# Designing a minibinder for a Mariniflexile DUF4174 protein

The target is a DUF4174 domain-containing protein from Mariniflexile.

Target sequence: MCYLKTLLFFLFFFNINTIIAQDMDAHKWKNRVLLVLSDDDNNLIFKNQINEFKAHEKELKDRKLIVYQISKEGYAIGLNQVSNWQKTTKTYKIYKKDKKSSFEIILIGLDGGEKLRQSDFITSEALFRVIDVMPMRRSELKNK

Starting binder sequence: MSKFDRLKKEISEKVKEGATADFTPEERKAGRIYKGHFKRLFEYLEENGMNENDEDAVDALESELKEFKKFFFPNA

A model of the two together, with the target as the first chain:
Amino acid sequence: MCYLKTLLFFLFFFNINTIIAQDMDAHKWKNRVLLVLSDDDNNLIFKNQINEFKAHEKELKDRKLIVYQISKEGYAIGLNQVSNWQKTTKTYKIYKKDKKSSFEIILIGLDGGEKLRQSDFITSEALFRVIDVMPMRRSELKNK
Amino acid sequence: MSKFDRLKKEISEKVKEGATADFTPEERKAGRIYKGHFKRLFEYLEENGMNENDEDAVDALESELKEFKKFFFPNA
């Protein structure tokens, strides 16, 4: 009896993660993904981070980056689509790991793997250095 | 036939096998997800001019095929 309940719980948990992962799954081998998480949309680090990326939007696009703005109450895709927020508590809960910080940024590679996670502001220049040494990014640049 | 070409052929055959009618709804959904992964990977490689001479392209195909086989053919 205990093993059946554990198996059913595992299958249920796996299905929930698969549903949320399907949103990010659509980006696999198409886009690199930047998740910008904040506990509050008035968070100063969050606002500064979004403004930093807005100043480098062409360079983000060149690296196939798609940005998710994520709060405890929902998310929006892109840097300027605040009016199209999708209400959900699940996205924040799935991706936010540092419980002591009000801010987190995550880079997900083309293969769907986590490449960077930090709880501090990152300049676009520093982010680009992380991406530009990746094998697939180097191959993109070589074949341009 | 290059390793790149063999991997692409094997992927095509395994995706065709995964489309058979004996799968559960959950397995069919997973099959569509993995088919999407392969389609986007092939498009990405082609758009960026990557071929059998790009070790990273071969590694990506092999990695995606391994994940597919682990899910659908765990004992094979």

All structures and outcomes here are computed, not measured, so real binding may differ.

## Around target W29 and M136

What happens when binder Y44 and M50 become Y44K and M50T?

Prediction: The pair is strongly disfavored by the calculation. Y44, on binder helix 2, lies against target K64, L110, M136 and E140 and hydrogen-bonds to E140, while M50, in the following loop, covers target M136 and S139. The mutant cannot be placed reliably on the target. Losing both large nonpolar surfaces is a likely cause, though their shares cannot be separated.

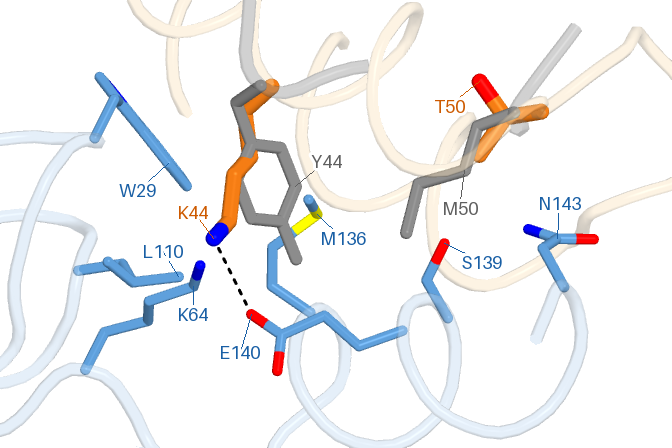
Y44K and M50T near target L110, M136, S139 and E140, with old side chains in gray, new ones in orange and target residues in blue. Here and below, any dashes link polar atoms that lie close in one sampled model; the description keeps to bonds found in a majority of the models.

How does A60G, in binder helix 3, fare?

Prediction: It is predicted to be deleterious. The alanine methyl group rests on target W29, and glycine keeps no lasting contact. Glycine may also loosen the helix.

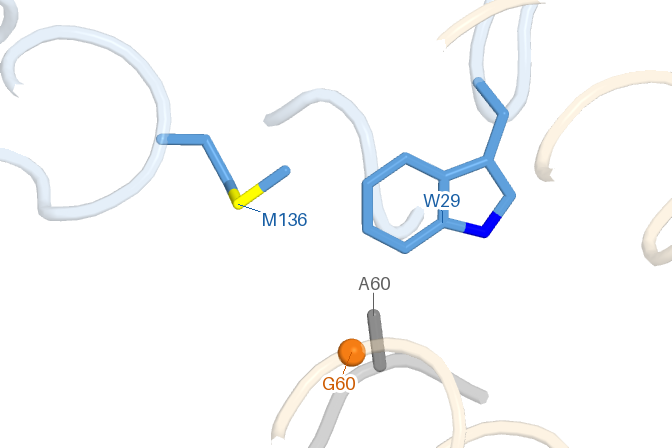
A60G with target W29 and M136.

What do Y44V and E64D do together?

Prediction: The calculation strongly disfavors them. Binder E64, in helix 3, forms a salt bridge with target K28 and both touches and hydrogen-bonds to W29. No dependable binding arrangement emerges for the mutant. Aspartate has less reach than glutamate and valine far less than tyrosine, so either may fall short of its partners.

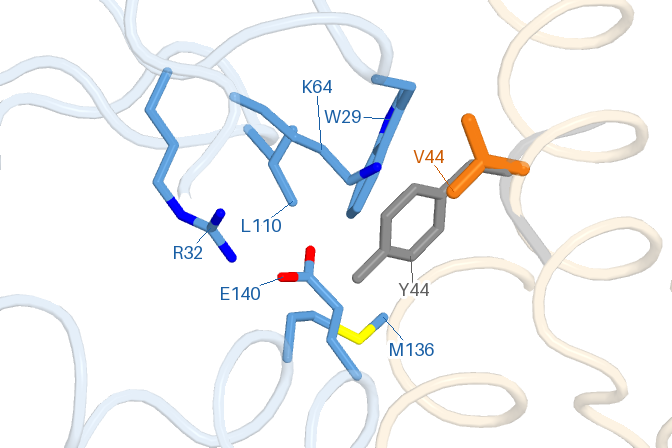
Y44V, laid onto the earlier design's pose, near target W29, K64, L110, M136 and E140.

What is the effect of M50Q in the binder loop?

Prediction: This change is disfavored. Glutamine hydrogen-bonds to target S139, as binder D54 now does too, but methionine's snug contact with target M136 and S139 is gone. A polar amide seems a poor exchange for a nonpolar side chain here.

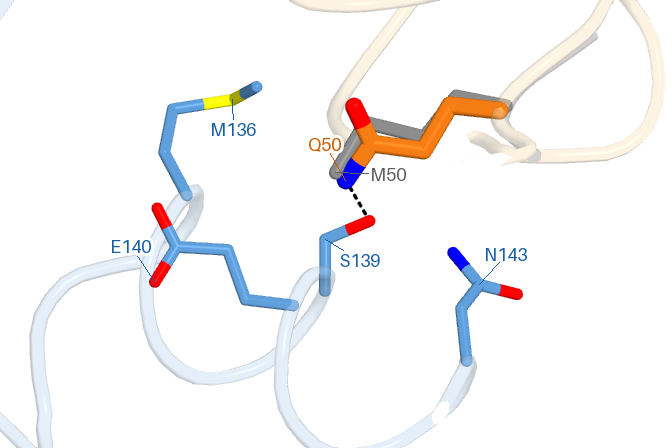
M50Q with target M136, S139, E140 and N143.

And M50V at the same position?

Prediction: It comes out neutral, so the starting binder remains the best design so far. Valine sits against target S139 but no longer M136, while binder D54 gains a hydrogen bond to S139 and a salt bridge with target K142. Since glutamine also loses M136, valine's nonpolar character or the new salt bridge may explain the difference.

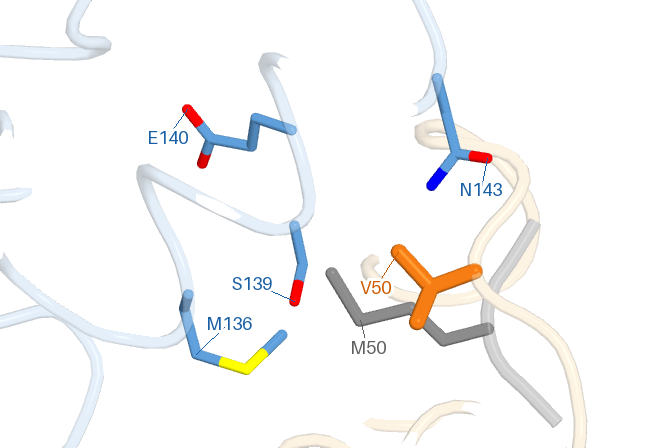
M50V with target M136, S139, E140 and N143.

How does the binder loop respond to G49L with M50I?

Prediction: The combination is predicted to be highly deleterious. G49 only grazes target N143, yet the mutant's position on the target becomes uncertain. Glycine permits backbone turns that leucine resists, so the loop may be distorted, although isoleucine could also fit badly at position 50.

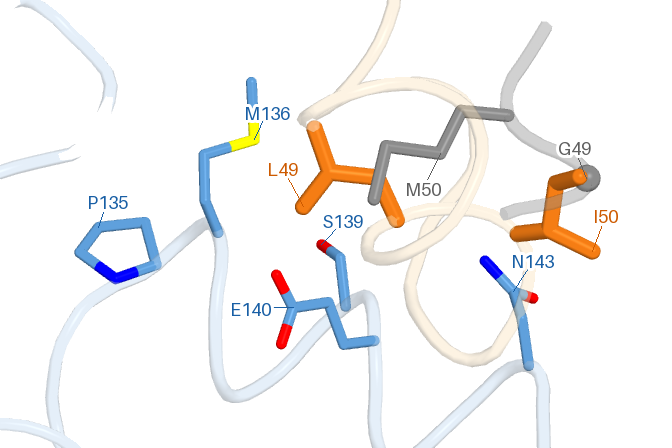
G49L and M50I, laid onto the earlier design's pose, near target P135, M136, S139 and N143.

## Around target D25, and positions outside the interface

What follows from I33R in binder helix 2?

Prediction: The calculation favors it, and the mutant becomes the best design so far. Isoleucine touches target Q22, whereas arginine lies along target D25 and forms a salt bridge with it. A long, positive side chain plausibly suits this acidic spot.

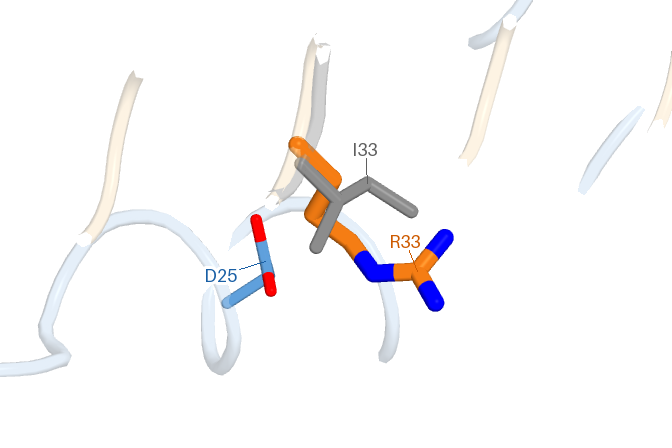
I33R beside target D25, with the old binder laid onto the new pose.

How do A21K, in a binder loop, and G31Y, in helix 2, affect the design?

Prediction: Together they are predicted to be beneficial, and both are carried forward with R33. Neither position holds a steady contact with the target before or after, so contacts do not explain the gain. Replacing a helical glycine may steady the fold, but neither change is tested alone.

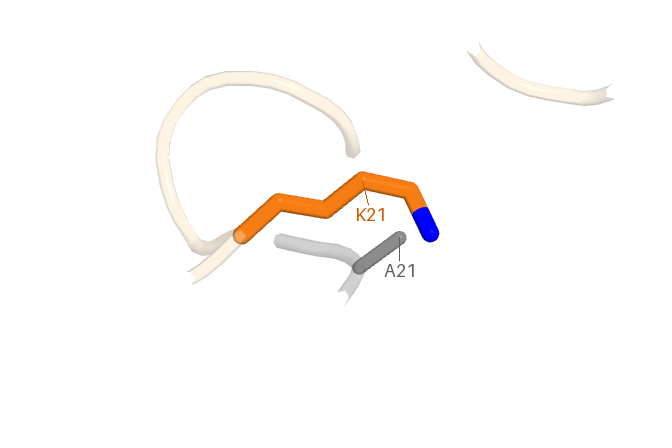
A21K, with no target residue close enough to be drawn.

What comes of H37Y and E47F, both in binder helix 2?

Prediction: This mutant is disfavored. Like histidine, Y37 hydrogen-bonds to target D25 and lies against D25 and K28. F47 brushes target K64, where glutamate had no lasting contact. The contacts give no clear cause, though a mostly exposed phenylalanine could be a liability.

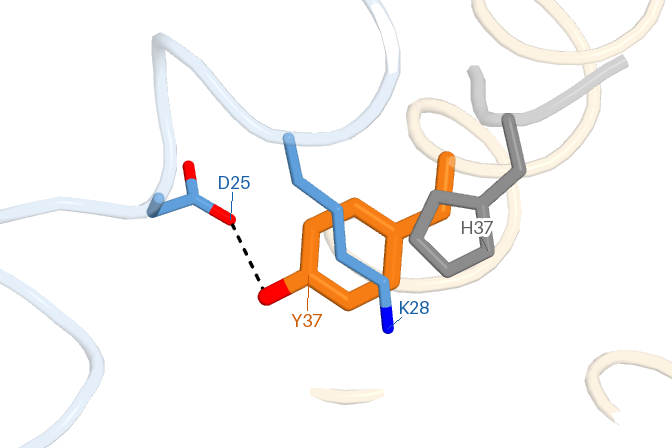
H37Y with target D25 and K28.

What about G18A, in binder helix 1, with H37R?

Prediction: The pair is favored, and both changes join the best design so far. R37 replaces histidine's hydrogen bond to target D25 with a salt bridge and still touches target K28, despite their like charges. Binder D54 also pairs with target K142, and binder D56 meets target M136. A18 stays clear of the target but may stabilize its helix, so the gain cannot be assigned to arginine alone.

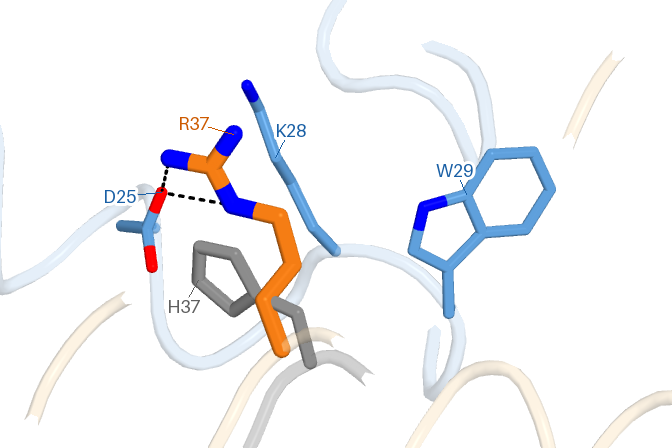
H37R with target D25, K28 and W29.

## Binder helices 2 and 3 along the interface

How does the binder take R37W with E64R?

Prediction: These changes are strongly disfavored. W37 lies against target D25 and K28 but cannot form a salt bridge. R64 only skims target W29 and D111, giving up glutamate's hydrogen bond and close fit with W29. Binder R40 also loses its salt bridge with D25 and its hydrogen bond to the target A26 backbone. Binder R33 trades its close fit against D25 for a salt bridge, which apparently does not compensate.

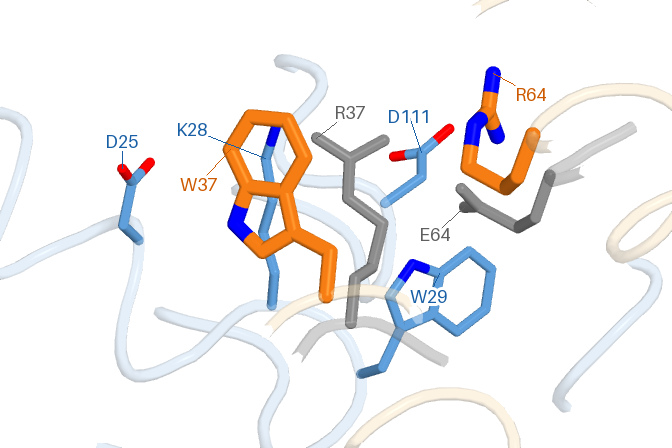
R37W and E64R with target D25, K28, W29 and D111.

What is expected of L41I and Y44F in binder helix 2?

Prediction: The calculation finds them highly deleterious. I41 touches target W29, as leucine does. F44 stays against target K64, L110, M136 and E140 but loses W29 and, lacking a hydroxyl, the hydrogen bond to E140. Binder D56 also leaves M136. The missing hydroxyl and isoleucine's branching near the backbone could both contribute.

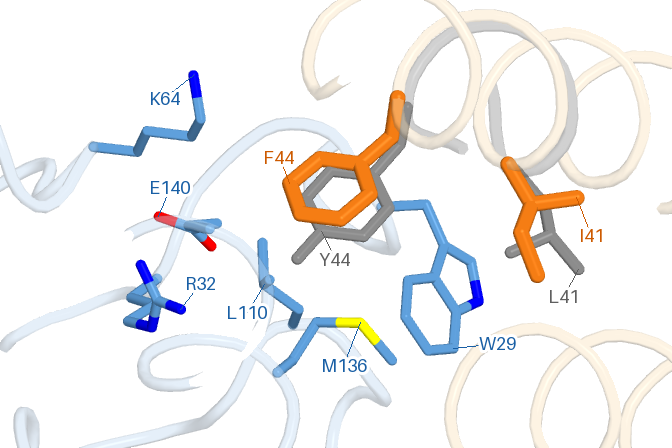
L41I and Y44F with target W29, K64, L110, M136 and E140.

Where do R37K and A60G leave the design?

Prediction: The mutant is strongly disfavored. K37 keeps the salt bridge with target D25 and adds contact with target W29, but G60 scarcely reaches W29. Binder R33 loses its fit against D25, and binder R40 its salt bridge there. A60G alone was deleterious earlier, so it probably explains part of the drop.

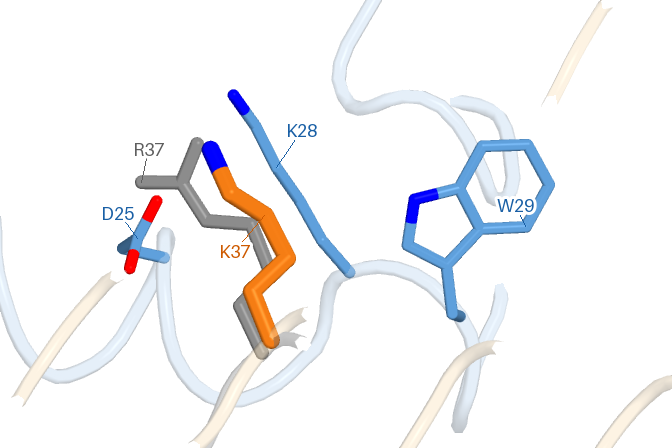
R37K with target D25, K28 and W29.

What results from R33K together with A57F in binder helix 3?

Prediction: The effect is neutral, and neither change is kept. K33 touches target D25 but not Q22, and F57, like alanine, only grazes target M136. Binder Y44, N48 and D54 gain hydrogen bonds to the target's M136 backbone, K64 and S139, respectively. The Y44–W29, M50–M136 and D54–K142 contacts disappear, so gains and losses may cancel.

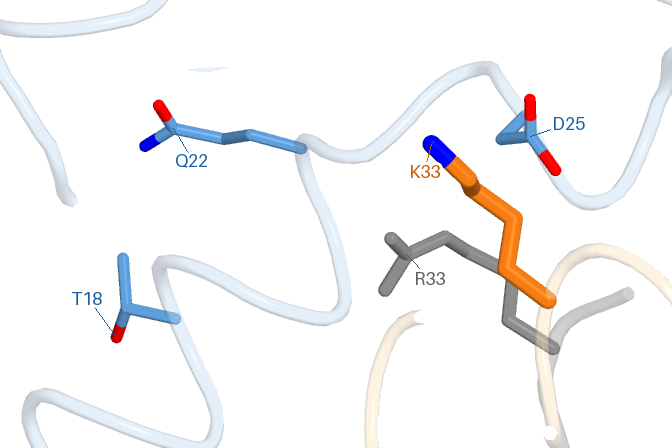
R33K with target T18, Q22 and D25.

How does R40H, in binder helix 2, compare?

Prediction: It is predicted to be deleterious. Arginine hydrogen-bonds to the backbone of target D25, A26 and K28, forms a salt bridge with D25 and lies against A26, W29 and K30. Histidine retains only the K28 hydrogen bond and the W29 and K30 contacts, and binder D56 loses target M136. The shorter, mostly uncharged ring probably cannot span this polar site.

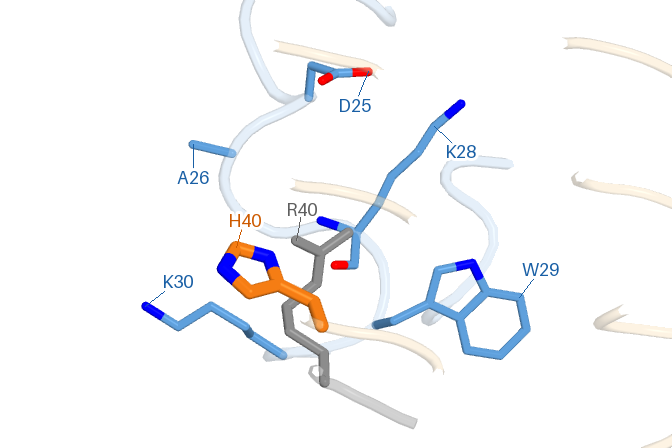
R40H with target D25, A26, K28, W29 and K30.

What happens with R40I and the binder loop change D54E?

Prediction: The calculation strongly disfavors the pair, and yields no trustworthy placement of the binder. Isoleucine can supply none of arginine's side-chain hydrogen bonds or charge, a likely cause given the histidine result. E54 keeps the charge that pairs with target K142, but its extra length may also matter.

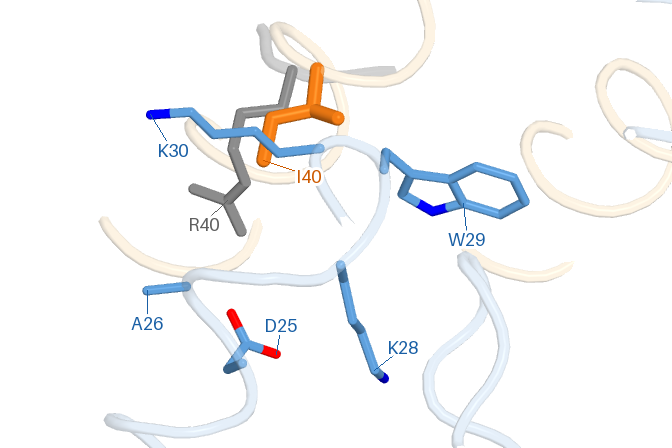
R40I, laid onto the earlier design's pose, with target D25, A26, K28, W29 and K30.

What do R37H and G49Q do to the binder?

Prediction: They are predicted to be neutral and are not carried forward. H37 again hydrogen-bonds to target D25 and touches D25 and K28, while Q49, like glycine, merely brushes target N143. Unless the changes offset each other, position 37 does not require arginine and position 49 does not require glycine. This also suggests that G18A may have contributed to the earlier gain.

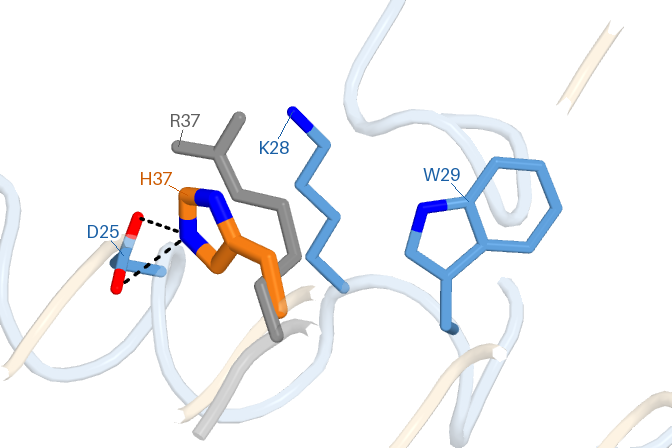
R37H with target D25, K28 and W29.

How does Y44F fare by itself?

Prediction: The change is disfavored. The binder's ring still meets target L110, M136 and E140, but loses W29, K64 and the hydrogen bond to E140. A new contact between binder N48 and E140 does not make up for this, so the hydroxyl appears to matter. The drop is smaller than for the pair with L41I, suggesting that isoleucine adds its own cost.

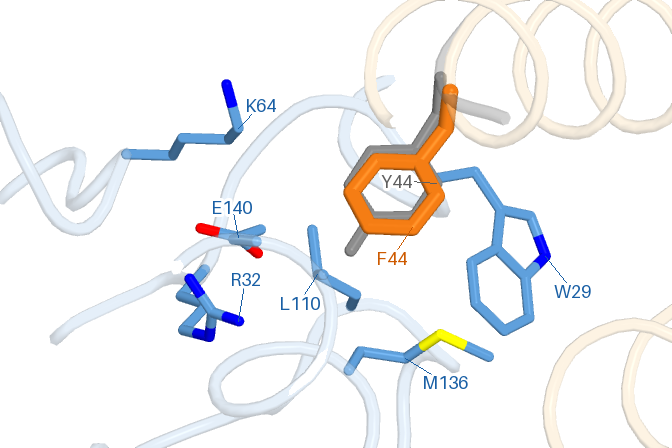
Y44F with target W29, K64, L110, M136 and E140.

## The whole interface

The best design overall carries G18A, A21K, G31Y, I33R and H37R. The calculation strongly favors it over the start and is confident of its interface.

Final binder sequence: MSKFDRLKKEISEKVKEAATKDFTPEERKAYRRYKGRFKRLFEYLEENGMNENDEDAVDALESELKEFKKFFFPNA

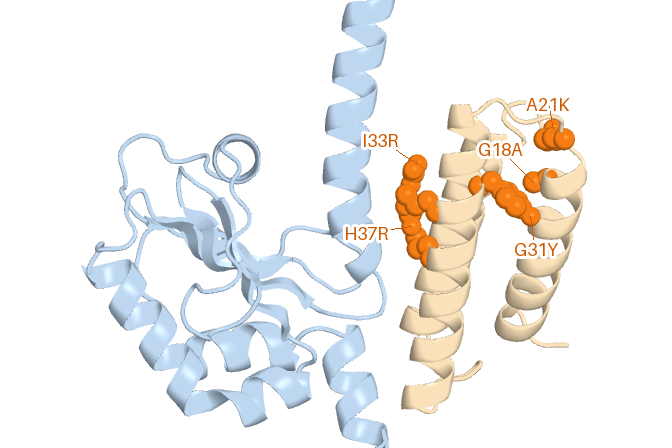
The whole final complex, with the target in pale blue, the binder in pale orange and side chains that differ from the start as orange spheres.

The predictions favor a binder that surrounds target W29, with leucine at binder position 41, alanine at 60 and glutamate at 64. They favor tyrosine at 44, whose ring meets target L110 and M136 and whose hydroxyl bonds to E140. At 50, methionine or valine suits the surface around target S139 better than glutamine.

Near target D25, they favor arginine at binder position 40, which reaches both the acid and the neighboring backbone, and arginine over isoleucine at 33. Lysine at 33 and histidine at 37 appear tolerated, though each is seen alongside another change. Away from the interface, A18, K21 and Y31 belong to favored mutants, with their individual effects unresolved.

The predictions advise against shortening R40, removing the hydroxyl of Y44, or placing glycine at 60 or glutamine at 50. Mutants that replace the ring at 44 or alter E64 are strongly disfavored, although each also carries a second change.